Q: The target is a bacterial YhcH/YjgK/YiaL family protein: MIIDNLKNAKLYYNLNDRMARAFKFLDERDLAKLEVGKHEIEVDNIYASVEEYQTKPKEEGRWEGHRKYLDIQYMIKGQELMGCTDLAGMKVIEEYSQEKDILFLEGEGNFFTIKAGNFAIFMPQDIHMPCRAVDQAESVKKVVVKVKL

The starting binder is a nanobody: QVQLVESGGGSVQAGGSLRLSCAASGKTLFISAMGWFRQAPGKEREGVAALRTSDGTTYYADSVKGRFTVSLDNAKNTVYLQMNSLKPEDTALYYCAADYRPGSQLLEVDNYYYWGQGTQVTVSA

The predicted pose of the binder on its target:
């Protein structure tokens, strides 16, 4: 898991070309005006999902992992808790779905507050639980950029 | 795991009403979005109505606005679709769907992980 401010995105361009392209997509736009929905950046390899919702308590969340895509989760408006842990000590409760690129797990992890202007990077092996309320439910706008490895 | 079971389909004359029900069971606390979809013969499955469970916000296809109402009974883990002023073009197999993500396009088929088996609605002219 990497947490940083979008102004520092250039530090991560050399991880791979698709991540550089993903961060350039975020930097080149007025994200407050970006429409809710799916935005193709590179067909089959990079897309952004712009979401608006209310955060929910940690107890209503579910741990998830991926195998094909990594996440760049950038907070446009508001804040949320994002949990992260490794696979060790986790119990798989729904097996990996090839179609949806997801598995679900049960266990414990650490939670971090992600505020507007900041992003979190989850590698596929980073087991995560986003969309959690800091203290109480609040409205957020978030973009999740999926980058195929 | 989540299982979805639809009921309430049937045949009705144009101008009539039907109420569809979808009972969710299993690990339902994690559900963040629920919706109704339909597929007419020879057509792609399309979004009809959906809601976000966190705040109750509802979404409707333009073709059903003002006629259909989606609602959730949290105590029964049941989502409803009230269909009024039915038209022959509303004839389709109606599916309930649910997802763990709050979602970005709640009327898009590809955004849903869990699906019911469908209930038939037939509207006669």
């Amino acid at each position: 898991m990497i947490i940083d401010n979008l102004k520092n995105a250039k530090l991560y361009y050399n991880l791979n070309d698709r991540m550089a392209r993903a961060f350039k997509f975020l930097d080149e736009r007025d994200l407050a005006k970006l429409e809710v929905g799916k935005h193709e950046i590179e067909v089959d390899n990079i897309y952004a999902s712009v979401e608006e919702y209310q955060t929910k308590p940690k107890e209503e969340g579910r741990w998830e992992g991926h195998r094909k895509y990594l996440d760049i989760q950038y907070m446009i408006k508001g804040q949320e808790l994002m949990g992260c842990t490794d696979l060790a000590g986790m119990k798989v409760i729904e097996e990996y779905s090839q179609e949806k690129d997801i598995l679900f797990l049960e266990g414990e992890g650490n939670f971090f507050t992600i505020k507007a202007g900041n992003f979190a990077i989850f590698m596929p092996q980073d087991i995560h639980m986003p969309c959690r309320a800091v203290d109480q439910a609040e409205s957020v706008k978030k973009v999740v950029v999926k980058v195929k490895l | 795991q989540v299982q979805l079971v639809e009921s309430g389909g049937g045949s009705v004359q144009a101008g009539g009403s039907l109420r569809l029900s979808c009972a969710a069971s299993g690990k339902t606390l994690f559900i963040s979005a629920m919706g109704w979809f339909r597929q007419a013969p020879g057509k792609e499955r399309e979004g009809v109505a959906a809601l976000r469970t966190s705040d109750g916000t509802t979404y409707y296809a333009d073709s059903v606005k003002g006629r259909f109402t989606v609602s959730l009974d949290n105590a029964k883990n049941t989502v409803y679709l009230q269909m009024n002023s039915l038209k022959p073009e509303d004839t389709a197999l109606y599916y309930c769907a649910a997802d763990y993500r709050p979602g970005s396009q709640l009327l898009e088929v590809d955004n849903y992980y869990y699906w019911g088996q469908g209930t038939q609605v037939t509207v006669s002219a």

Where do they meet?

A: The site includes the target's strand residues E52, Y53, E94, I102, F104 and E106, loop residues K56, R62, K100 and C131, and helical E60. Numbering runs sequentially along each chain, without an antibody scheme. All structures and binding effects here are predictions, not measurements.

Q: Take N to Y at position 111, a CDR3 residue with no steady target contact. How does predicted affinity compare with the start?

A: It outperforms the start and becomes the reference, the design that further swaps build on. Y111 has no steady contact either, so the benefit may be indirect. The binder's S32 gains a hydrogen bond to target K56, and its Y100 meets target R62 and E64, while its I31 and R52 lose contacts.

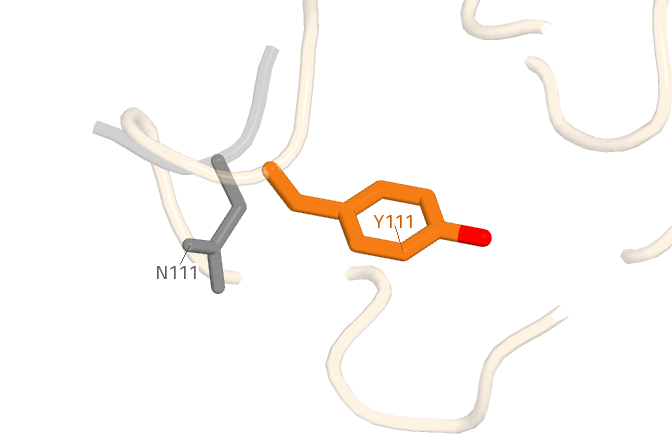
N to Y at position 111, old side chain gray and new orange, with no target residue (blue in other close-ups) near enough to draw. In every panel, a dashed line is a polar contact in that particular model; only those that persist from model to model count as bonds in the text.

Q: In CDR1, L29 rests against target E60. Does L to Y at position 29 tighten or loosen the modelled complex?

A: It tightens it, and this mutant becomes the reference. Y29 reaches both E60 and R62 on the target, plausibly because a broad ring can lie along their long side chains. The binder's F30 lets go of target E60, and its Y100 leaves target R62 and E64.

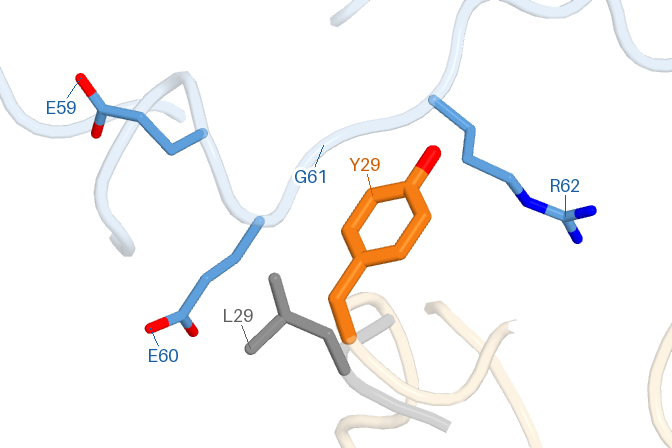
L to Y at position 29, beside target E60 and R62.

Q: The binder's K27 forms a salt bridge with target E106, and its Y100 lies against target I102 and F104. How does binding shift with K to H at position 27 plus Y to L at position 100?

A: Predicted binding drops steeply, and no reliable pose emerges. Histidine is mostly uncharged and leucine lacks a ring, so either swap could be responsible.

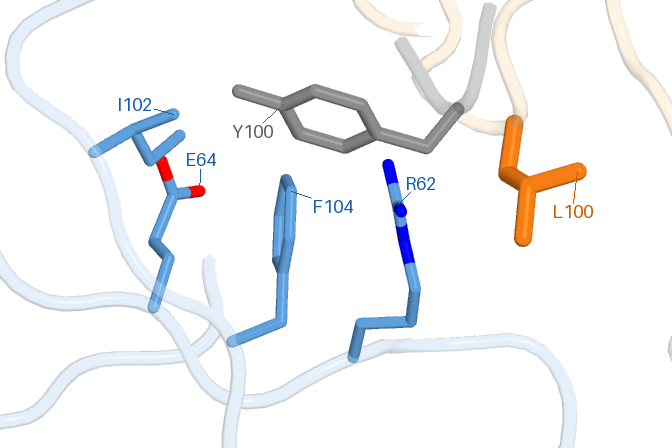
Y to L at position 100, with target R62, E64, I102 and F104.

Q: The binder's G103 grazes target E51, E52 and Y53, and its Y112 grazes target K100. How does G to Y at position 103 with Y to K at position 112 compare with the reference?

A: It falls far short in the prediction, and its placement is uncertain. A rigid ring might crowd the target's strand, or the new lysine might repel target K100.

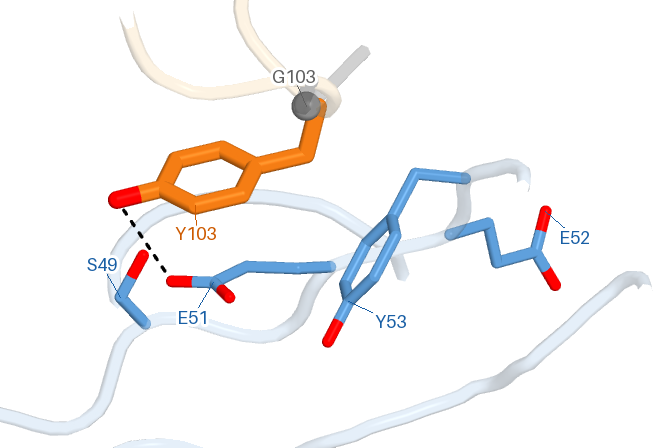
G to Y at position 103, near target S49, E51, E52 and Y53.

Q: V109 in CDR3 has no lasting contact. Does V to D at position 109 tighten or loosen the complex?

A: Neither; modelled binding is about the same, and valine stays. Aspartate finds no partner either, which probably explains why its charge matters little.

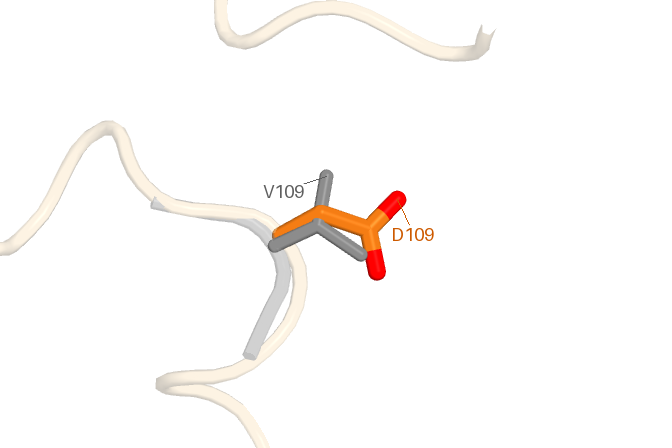
V to D at position 109, with no target residue close enough to show.

Q: Does binding shift with G to R at position 103, where glycine skims target E51 through Y53?

A: Predicted binding hardly shifts, so glycine remains. R103 forms a salt bridge with target E51, and the binder's S104 gains a backbone hydrogen bond to target E52. The cost of ordering arginine and stripping away its water may cancel those gains.

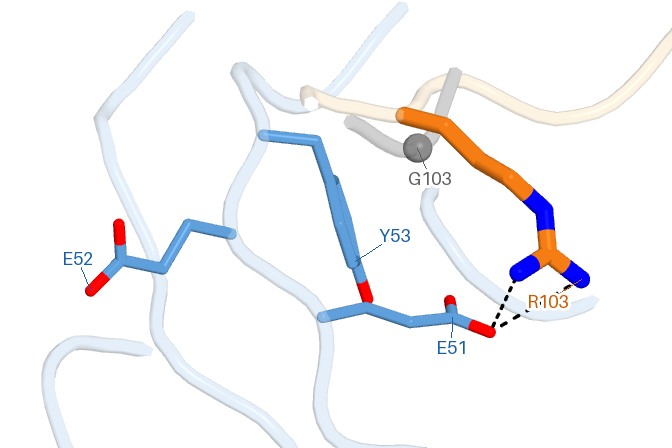
G to R at position 103, beside target E51, E52 and Y53.

Q: How does Y to S at position 29, replacing the ring against target E60 and R62, compare with the reference?

A: Its predicted affinity falls short. Serine only brushes E60, and a new hydrogen bond from the binder's Y100 to target E64 doesn't compensate. Together, serine, leucine and tyrosine suggest that this position rewards covering more surface.

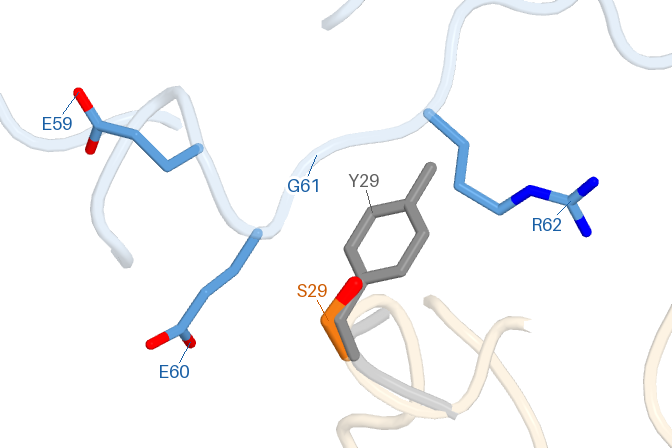
Y to S at position 29, with target E59 through R62.

Q: In CDR1, F30 leans on target R62, while S32 touches and hydrogen-bonds to target K56. Do F to I at position 30 and S to Y at position 32 tighten or loosen the complex?

A: They loosen the modelled complex greatly. Both residues still touch their partners, but the K56 hydrogen bond goes, and the binder's Y29 leaves R62 as its Y100 gains target R62 and E64. CDR1 may fit less well, though neither swap can be singled out.

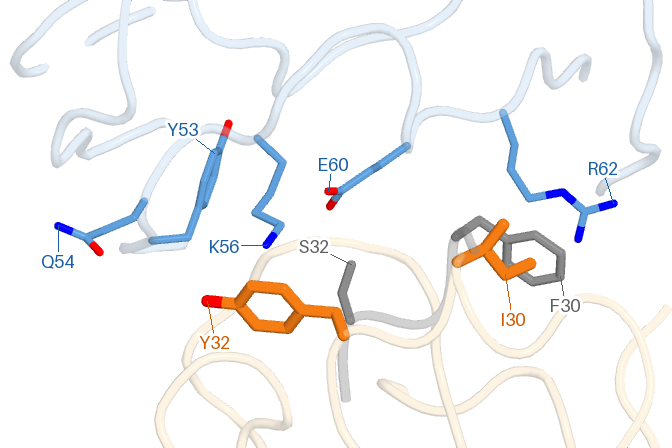
F to I at position 30 and S to Y at position 32, near target K56, E60 and R62.

Q: How does binding shift with S to P at position 32 and Y to W at position 100? The serine bonds to target K56, and the tyrosine covers target I102 and F104.

A: It shifts far downward in the prediction, leaving no dependable pose. Proline removes a hydroxyl and constrains the backbone, while tryptophan may be too bulky.

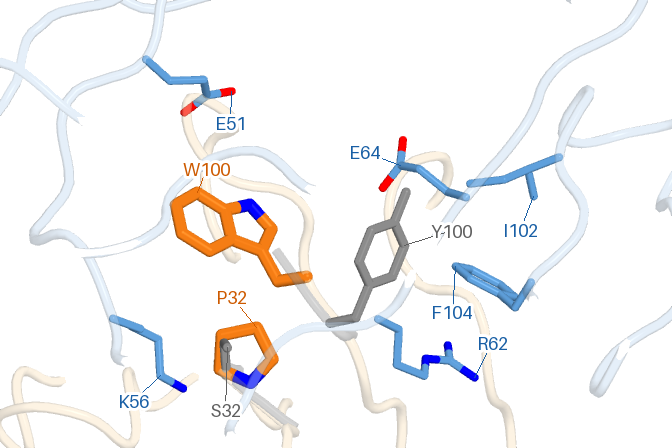
S to P at position 32 and Y to W at position 100, laid onto the reference pose near target K56, I102 and F104.

Q: The binder's Y112 only brushes target K100. How does Y to H at position 112 compare?

A: It closely matches the reference in predicted affinity and isn't kept. Histidine makes the same light contact, suggesting that tyrosine isn't essential here. The backbone bond between binder S104 and target E52 also appears.

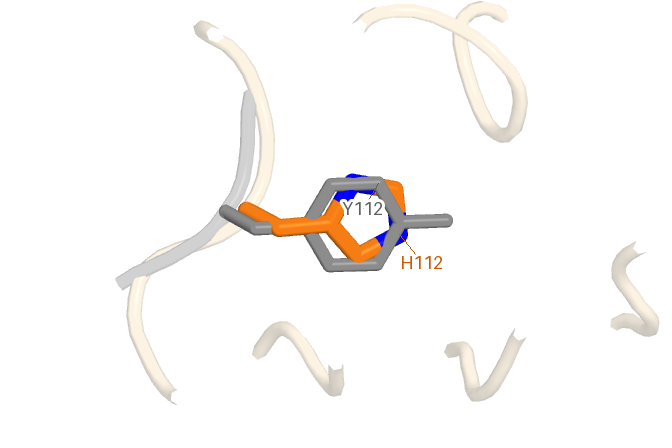
Y to H at position 112, with no target residue within drawing range.

Q: P102 in CDR3 nestles against target Y53, K56 and C131. Does P to A at position 102 tighten or loosen the complex?

A: It loosens the computed complex severely. Alanine merely grazes target E52 and Y53. Proline's ring probably both fills this spot and holds the loop in shape.

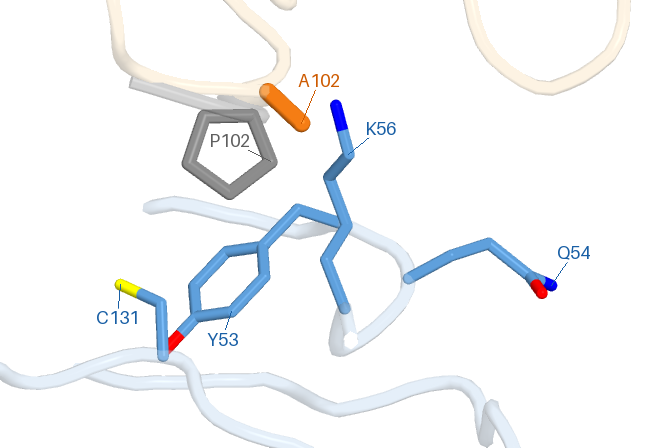
P to A at position 102, with target Y53, Q54, K56 and C131.

Q: Does binding shift with V to I at position 109, where valine has no steady partner?

A: Not appreciably in the prediction, so the reference stands. Binder S104 gains its backbone bond to target E52, but isoleucine, like aspartate, seems to sit outside the interface.

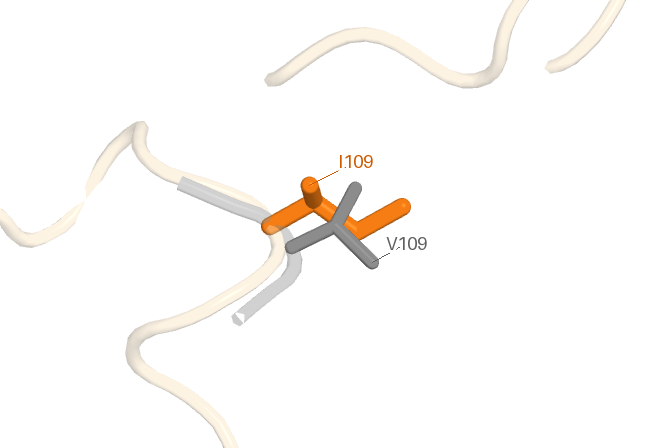
V to I at position 109, with no target residue near enough to draw.

Q: The binder's Y100 contacts target I102 and F104, and its P102 contacts target Y53, K56 and C131. How does Y to D at position 100 with P to W at position 102 compare?

A: It is predicted to fall far below the reference, with no trustworthy placement. Likely causes are a charge against a hydrophobic patch, a large ring where compact proline fits, or both.

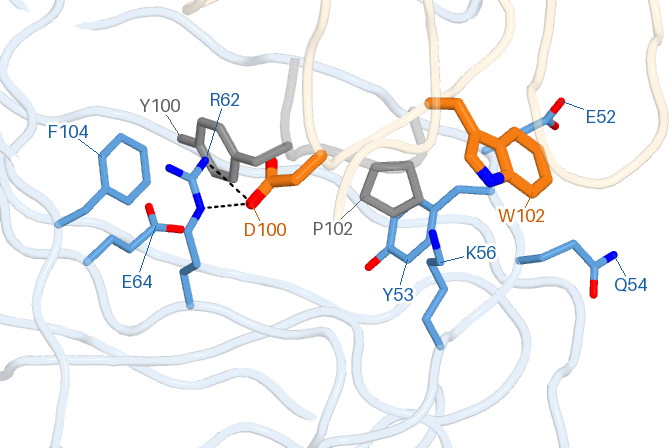
Y to D at position 100 and P to W at position 102, near target Y53, K56 and F104.

Q: Do Y to M at position 100 and Y to Q at position 112 tighten or loosen the complex? The first ring rests on target I102 and F104, and the second skims target K100.

A: They loosen it greatly in the model, leaving the pose unresolved. Since histidine is tolerated at 112, suspicion falls on losing the ring at 100, though glutamine could contribute.

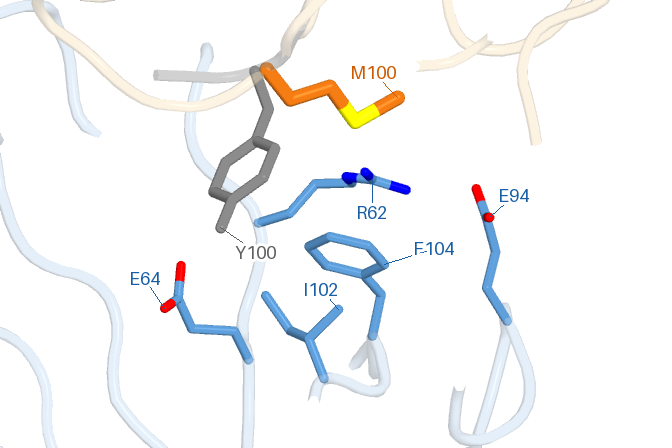
Y to M at position 100, laid onto the reference pose near target R62, I102 and F104.

Q: I31 in CDR1 lightly touches target K56. How does binding shift with I to L at position 31?

A: Expected binding stays about level, and isoleucine is retained. L31 hydrogen-bonds to K56 through its backbone, so the choice between these similar side chains may matter little.

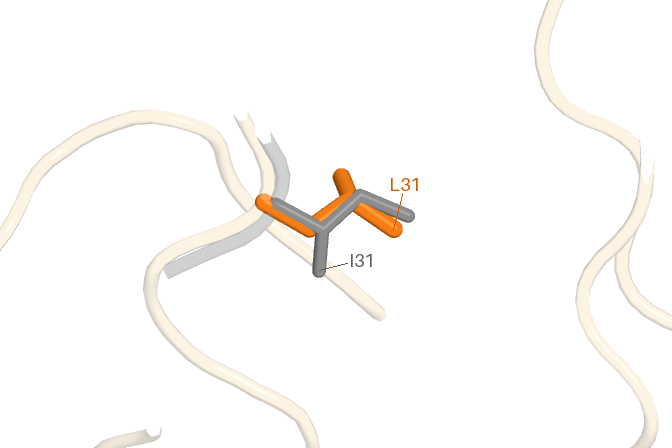
I to L at position 31, with no target residue drawn.

Q: T53 in CDR2 grazes target K56, and D99 in CDR3 has no steady contact. How does T to V at position 53 with D to N at position 99 compare?

A: It outperforms the reference in predicted affinity, and both swaps are kept. Neither new residue steadily touches the target. Binder S104 settles against target E52 with a backbone hydrogen bond, while binder S32 loses its bond to K56. That S104 bond also appears in neutral mutants, so the contacts don't explain the gain. Removing a negative charge near a glutamate-rich site might help, but the swaps aren't separated.

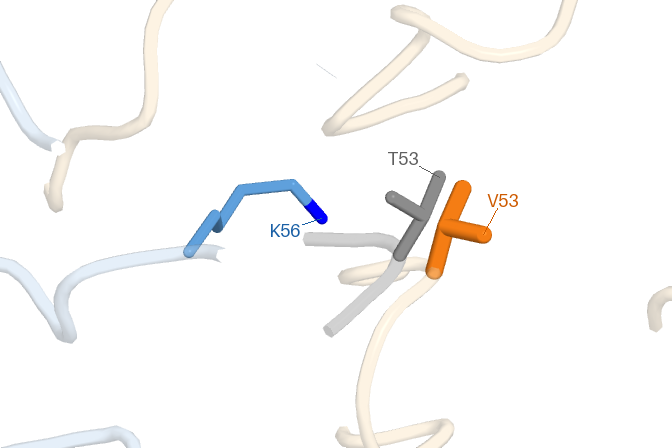
T to V at position 53, beside target K56.

Q: Which design comes out best overall?

A: The one carrying Y29, V53, N99 and Y111, predicted to bind far better than the start, with a confidently modelled interface: QVQLVESGGGSVQAGGSLRLSCAASGKTYFISAMGWFRQAPGKEREGVAALRVSDGTTYYADSVKGRFTVSLDNAKNTVYLQMNSLKPEDTALYYCAANYRPGSQLLEVDYYYYWGQGTQVTVSA

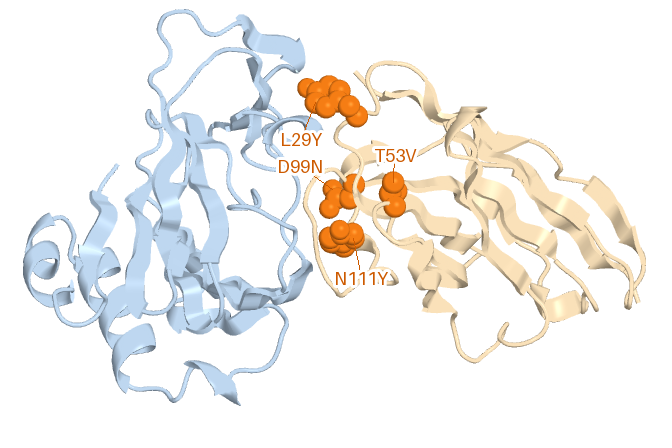
The whole final complex, target pale blue and binder pale orange, with side chains that differ from the start as orange spheres.

Q: What does this target want from a binder?

A: In CDR1, the predictions favor an aromatic ring at 29 across target E60 and R62. The best design also keeps F30 on R62, small S32 against target K56, and positive K27 opposite target E106.

In CDR3, they favor proline at 102 against target Y53, K56 and C131, and probably tyrosine at 100 on target F104, although every replacement there comes with a second swap. Also in the interface, but never varied, are binder S104 on target E52, binder Y113 on target K100, I102 and F104, and binder Y114, hydrogen-bonded to target R62 and E94.

Away from direct contact, the predictions favor Y111 and the V53 and N99 pair. They argue against shrinking the binder's residue 29 or 102, replacing its Y100, or assuming that an extra salt bridge or hydrogen bond will raise predicted affinity.